The target is a PemK-like protein, and the binder is an antibody Fv. Binding effects and structures here all come from computation, not from experiment.

Target sequence: MIKGKVVLLPFPFDDLSVAKVRPAVCLTEPIGSYNHVVLAFITSQIPPDILETDFVLDARRADFTLTGLKVSSALRLHRLMTVTTSLIRCELGELSSSMKEEVDKRLRNLFEL

Starting design: VH: EVQLVESGGGLVQPGGSLRLSCAASGFKIILYGMHWVRQAPGKGLEWVASINLLLLRTSYADSVKGRFTISADTSKNTAYLQMNSLRAEDTAVYYCARGRLEFGPDPWELYNDFEYWGQGTLVTVSS VL: DIQMTQSPSSLSASVGDRVTITCRASQSISDYLAWYQQKPGKAPKLLIYSASKLQSGVPSRFSGSRSGTDFTLTISSLQPEDFATYYCQQTYSIPLTFGQGTKVEIK

The site spans the target's strand residues Leu8, Pro10, Ala19 to Pro23, Thr43 and Arg89 to Leu92, with neighbouring loops that include Phe11, Asp14 to Val18, Ser44, Gln45 and Gly68 to Val71. Numbering is sequential along each chain. Each variant is compared with the reference, the best design so far, initially the starting design.

## Heavy-chain 30

Q: Heavy-chain Ile30, in CDR-H1, rests against the target's Cys90. What does Ile30 to Asp do?

A: It is predicted to diminish binding sharply, and no reliable pose emerges. A carboxylate is costly to pull out of water, so it probably suits this nonpolar contact poorly.

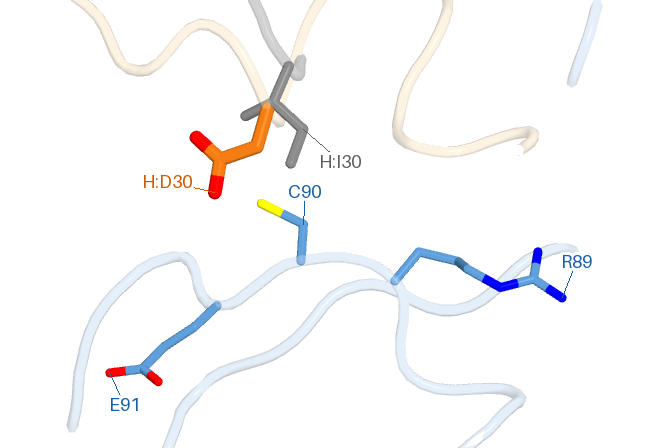
Heavy-chain Ile30 to Asp near target Arg89, Cys90 and Glu91, with the old side chain gray, the new one orange and target residues blue. In every panel, a dashed line is a polar contact in that particular model; only those that persist from model to model count as bonds in the text.

## Heavy-chain 55 and light-chain 32

Q: Heavy-chain Leu55, in CDR-H2, touches target Ala19. Light-chain Tyr32, in CDR-L1, lies against target Ser17 and Val18 and hydrogen-bonds to Ser17. What if both become Ile?

A: Predicted binding is essentially unchanged, so the reference stays. Ile55 still touches Ala19, while Ile32 only grazes Val18. The backbones of light-chain Thr91 and Tyr92 now hydrogen-bond to Ser17, perhaps compensating.

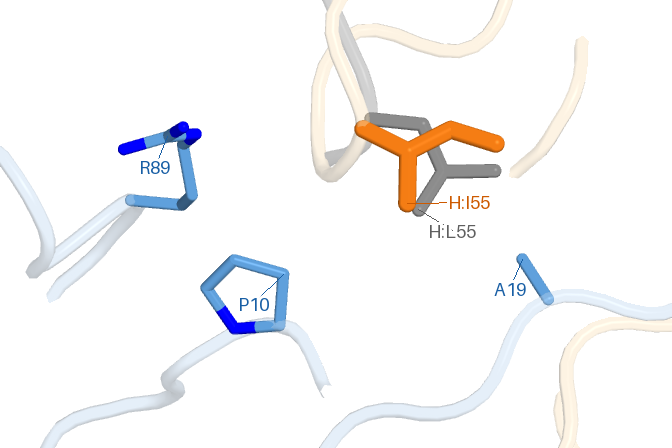
Heavy-chain Leu55 to Ile beside target Pro10, Ala19 and Arg89.

## Heavy-chain 56 and 110

Q: Heavy-chain Leu56, in CDR-H2, leans on target Arg89. Heavy-chain Leu110, in CDR-H3, touches target Ala19 and forms a backbone hydrogen bond with it. How does Leu56 to Asp with Leu110 to Phe fare?

A: The result is a predicted loss, with no dependable pose. Asp might have paired with Arg89, but no such benefit is evident, and either edit could be responsible.

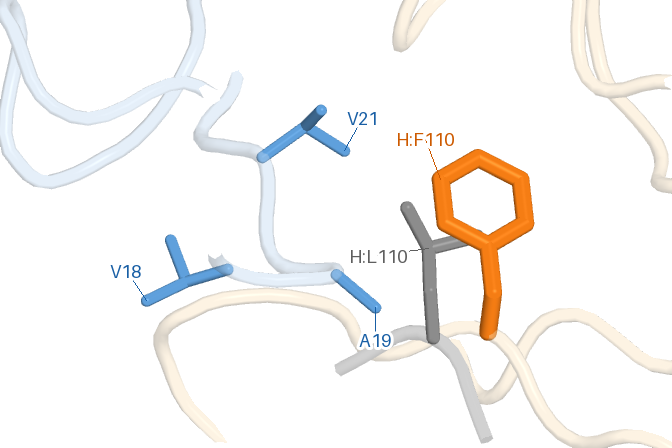
Heavy-chain Leu110 to Phe beside target Val18, Ala19 and Val21.

## Heavy-chain 31

Q: Heavy-chain Leu31, in CDR-H1, meets the target's Leu92. What follows from Leu31 to Tyr?

A: A large predicted loss follows, and the pose becomes uncertain. Two leucines make a compact hydrophobic contact, which a longer, rigid ring may be unable to reproduce.

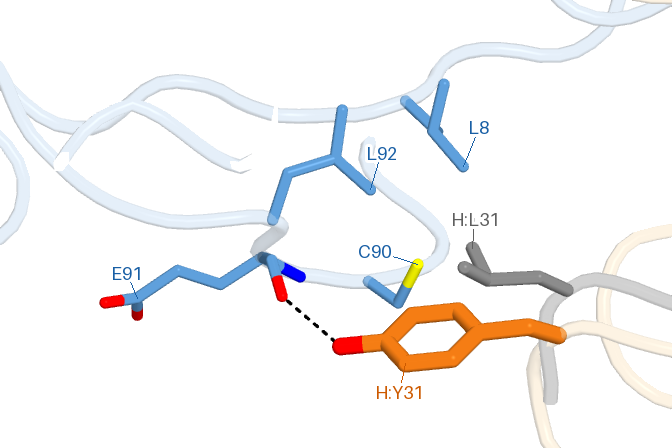
Heavy-chain Leu31 to Tyr among target Leu8, Cys90, Glu91 and Leu92.

## Heavy-chain 31 and 109

Q: Heavy-chain Leu31 contacts target Leu92, and heavy-chain Glu109, in CDR-H3, lies against target Val18. What about Leu31 to Trp with Glu109 to Lys?

A: The pair is predicted to diminish binding greatly, leaving no trustworthy pose. That fits a dislike of aromatic bulk at 31, although the charge reversal at 109 could also be the cause.

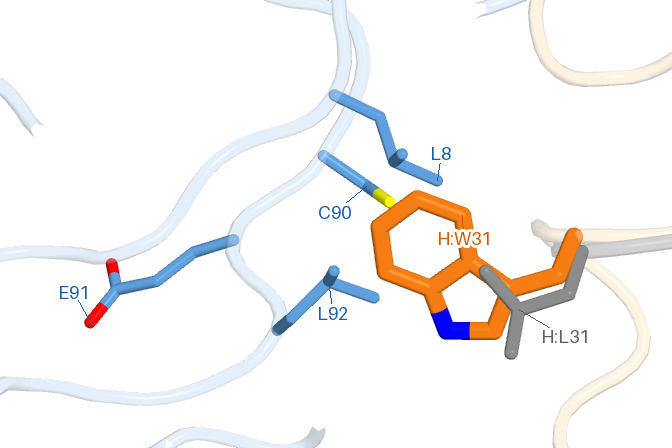
Heavy-chain Leu31 to Trp, overlaid on the reference pose, with target Leu8, Cys90, Glu91 and Leu92.

## Heavy-chain 109

Q: Heavy-chain Glu109 to Asp keeps the charge but shortens the side chain touching target Val18. What happens?

A: The predicted loss is large, and the binder cannot be placed reliably. Charge alone seems insufficient. Glutamate's extra methylene may supply packing or support the loop's shape.

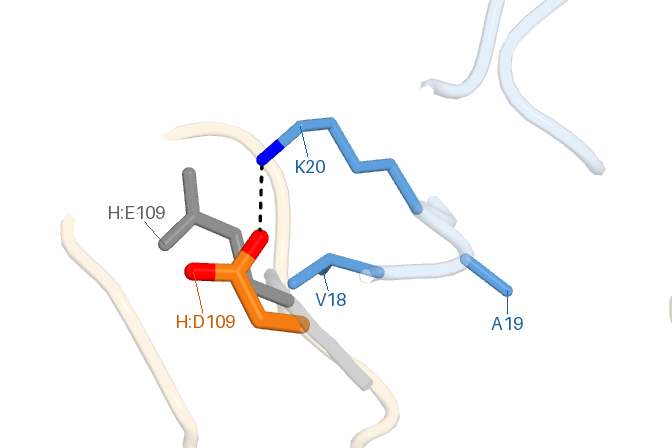
Heavy-chain Glu109 to Asp beside target Val18, Ala19 and Lys20.

## Heavy-chain 54 and 110

Q: Heavy-chain Leu54, in CDR-H2, nestles against target Leu8 and Val21, and its backbone hydrogen-bonds to target Arg89. Heavy-chain Leu110 pairs with target Ala19. What comes of Leu54 to Glu with Leu110 to Val?

A: Together they are predicted to diminish binding severely, with no firm pose. Putting a charge against hydrophobic residues is a plausible cause, but Val110 may contribute.

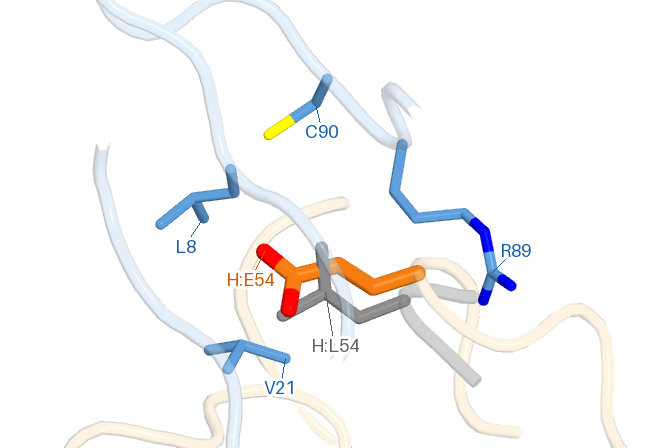
Heavy-chain Leu54 to Glu, overlaid on the reference pose, with target Leu8, Val21, Arg89 and Cys90.

## Heavy-chain 103 and 110

Q: Heavy-chain Phe103, in CDR-H3, lies on target Lys70 and Val71, its backbone hydrogen-bonding to target Ser44. Heavy-chain Leu110 covers target Ala19. How does Phe103 to Tyr with Leu110 to Ala perform?

A: It gives a large predicted loss and an unsettled pose. Alanine removes most of the nonpolar surface at 110, which may matter, though this pair cannot separate the edits.

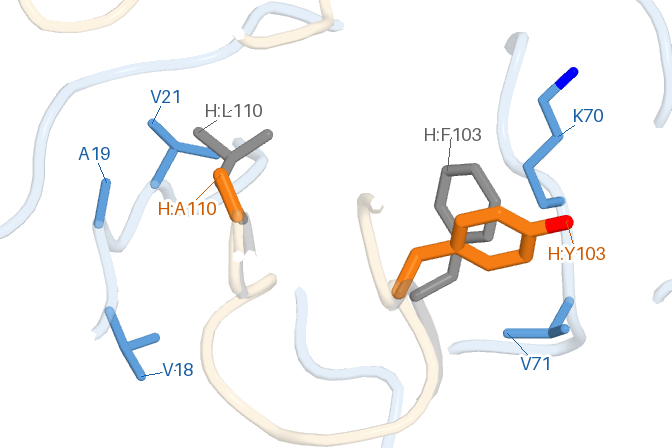
Heavy-chain Phe103 to Tyr and Leu110 to Ala with target Val18, Ala19, Val21, Lys70 and Val71.

## Heavy-chain 103 and 107

Q: Heavy-chain Phe103 sits on target Lys70 and Val71, while heavy-chain Pro107, in CDR-H3, touches target Phe11, Lys20 and Arg22. What does Phe103 to Tyr with Pro107 to Ser do?

A: It is predicted to boost binding greatly, and this variant becomes the reference. Tyr103 stays on Lys70 and Val71, and Ser107 keeps Phe11 and Lys20. Heavy-chain residues 103 to 105 give up their backbone hydrogen bonds to Ser44, while the backbones of Pro105 and Asp106 bond to target Thr43 and Arg22, respectively.

Removing proline's ring may let the loop settle differently, but neither edit is isolated. Since Tyr103 is acceptable here, Ala110 becomes the likelier cause of the previous loss.

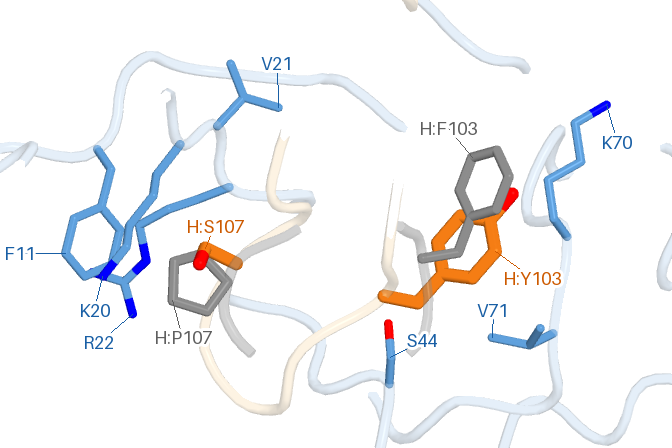
Heavy-chain Pro107 to Ser and Phe103 to Tyr with target Phe11, Lys20, Val21, Arg22, Ser44, Lys70 and Val71.

## Heavy-chain 28 and 112

Q: Heavy-chain Lys28, in CDR-H1, has no lasting target contact, and heavy-chain Asn112, in CDR-H3, just brushes target Ser17. What if both become Arg?

A: There is a predicted gain, and both edits join the reference. Arg28 hydrogen-bonds to the backbone of target Glu91. Arg112 does the same with target Leu16 and rests on Ser17. Arginine's reach and hydrogen-bond donors probably suit these backbone carbonyls, though each edit's share is unknown.

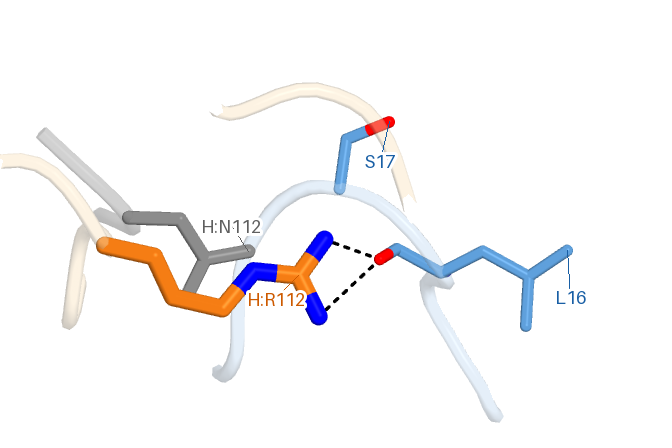
Heavy-chain Asn112 to Arg beside target Leu16 and Ser17.

## Heavy-chain 108

Q: Heavy-chain Trp108, in CDR-H3, fits against target Leu8, Pro23 and Leu92 and pairs backbone to backbone with target Val21. What is the effect of Trp108 to Met?

A: This edit is predicted to diminish binding steeply. Met108 keeps the backbone bond and Leu8, but loses Pro23 and Leu92. A slender chain apparently cannot fill the space the broad indole occupies.

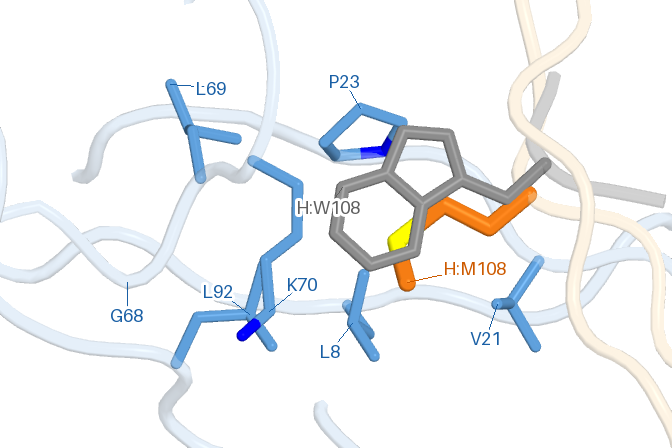
Heavy-chain Trp108 to Met among target Leu8, Val21, Pro23, Gly68, Leu69, Lys70 and Leu92.

## Heavy-chain 55 and 108

Q: Heavy-chain Leu55 touches target Ala19, and heavy-chain Trp108 spans target Leu8, Pro23 and Leu92. Where does Leu55 to Glu with Trp108 to Ile lead?

A: It leads to a large predicted loss. Glu55 still touches Ala19, but Ile108 retains only the backbone bond to Val21. As with Met, an underfilled hydrophobic patch is a likely reason, although Glu55 may add to it.

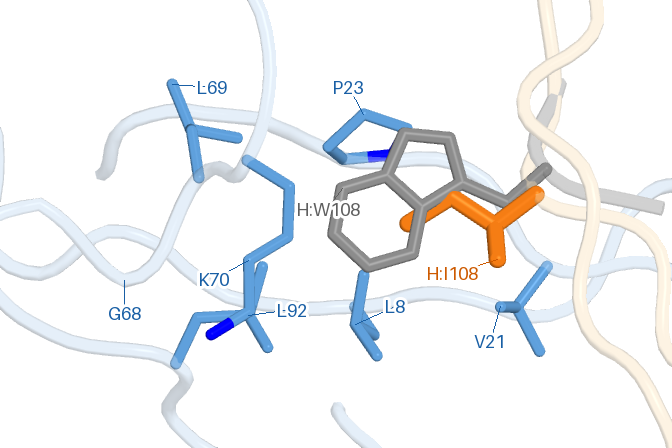
Heavy-chain Trp108 to Ile among target Leu8, Val21, Pro23, Gly68, Leu69, Lys70 and Leu92.

## Heavy-chain 33

Q: Heavy-chain Gly33, in CDR-H1, makes no persistent contact with the target. What does Gly33 to Ile do?

A: It is predicted to boost binding and is carried into the reference. Ile33 also stays clear of the target, but heavy-chain Leu55 now reaches target Pro10 and Val21. The effect seems indirect, perhaps through firmer packing between the binder's own loops.

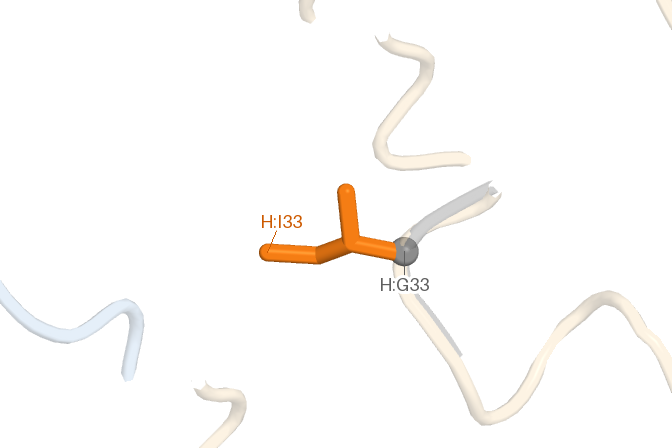
Heavy-chain Gly33 to Ile, with no target residue near enough to draw.

## Heavy-chain 105 and light-chain 91

Q: Heavy-chain Pro105, in CDR-H3, touches target Gln45, and its backbone hydrogen-bonds to target Thr43. Light-chain Thr91, in CDR-L3, skims target Ser17. What if both become Asn?

A: Predicted binding hardly moves, and the reference stands. Asn105 adds a side-chain hydrogen bond to Thr43 and a backbone one to target Ser44, while Asn91 still only skims Ser17. The extra bonds may merely replace bonds to water.

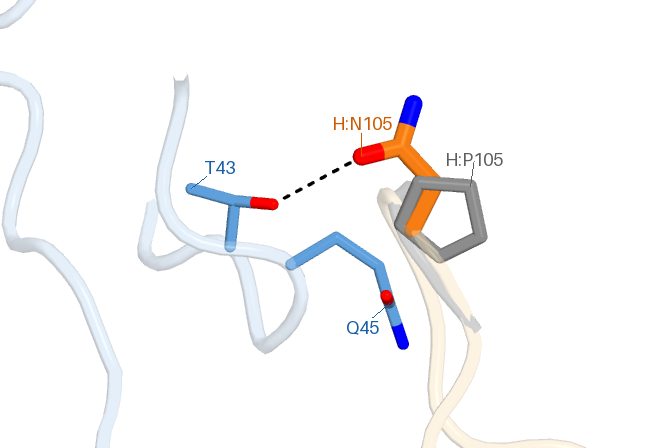
Heavy-chain Pro105 to Asn beside target Thr43 and Gln45.

## The resulting design

The best design carries heavy-chain Lys28 to Arg, Gly33 to Ile, Phe103 to Tyr, Pro107 to Ser and Asn112 to Arg. It shows a large predicted gain over the start, with a confidently modelled interface.

Final design: VH: EVQLVESGGGLVQPGGSLRLSCAASGFRIILYIMHWVRQAPGKGLEWVASINLLLLRTSYADSVKGRFTISADTSKNTAYLQMNSLRAEDTAVYYCARGRLEYGPDSWELYRDFEYWGQGTLVTVSS VL: DIQMTQSPSSLSASVGDRVTITCRASQSISDYLAWYQQKPGKAPKLLIYSASKLQSGVPSRFSGSRSGTDFTLTISSLQPEDFATYYCQQTYSIPLTFGQGTKVEIK

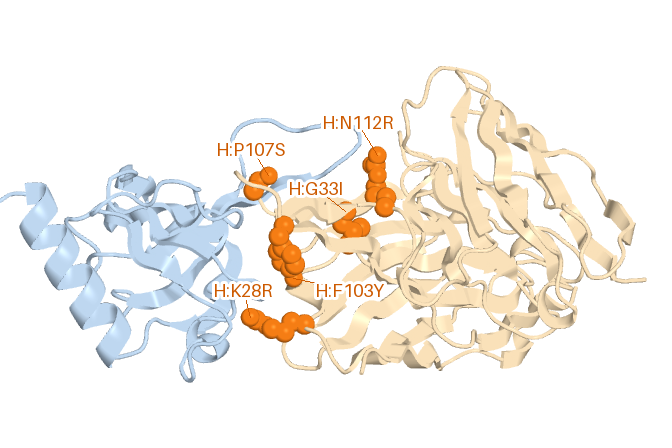
The whole final complex, with the target pale blue, the binder pale orange and side chains that differ from the start as orange spheres.

## What this target wants

The predictions favor a hydrophobic centre, with heavy-chain Trp108 against target Leu8, Pro23 and Leu92, and aliphatic side chains at heavy-chain 30, 31, 54 and 55 around it. Heavy-chain Trp108 and Leu110 pair with the target's backbone at Val21 and Ala19, and the Glu109 between them appears to need its full length.

Around this centre, the predictions favor heavy-chain Tyr103 together with Ser107, and Arg28 together with Arg112 reaching target backbone. Heavy-chain Ile33 appears to help without touching the target.

They argue against Asp at heavy-chain 30 or 109, aromatic rings at 31 and smaller side chains at 108. Acidic residues at heavy-chain 54 to 56 and replacements for Leu110 also look unfavorable, though these appear only alongside other edits.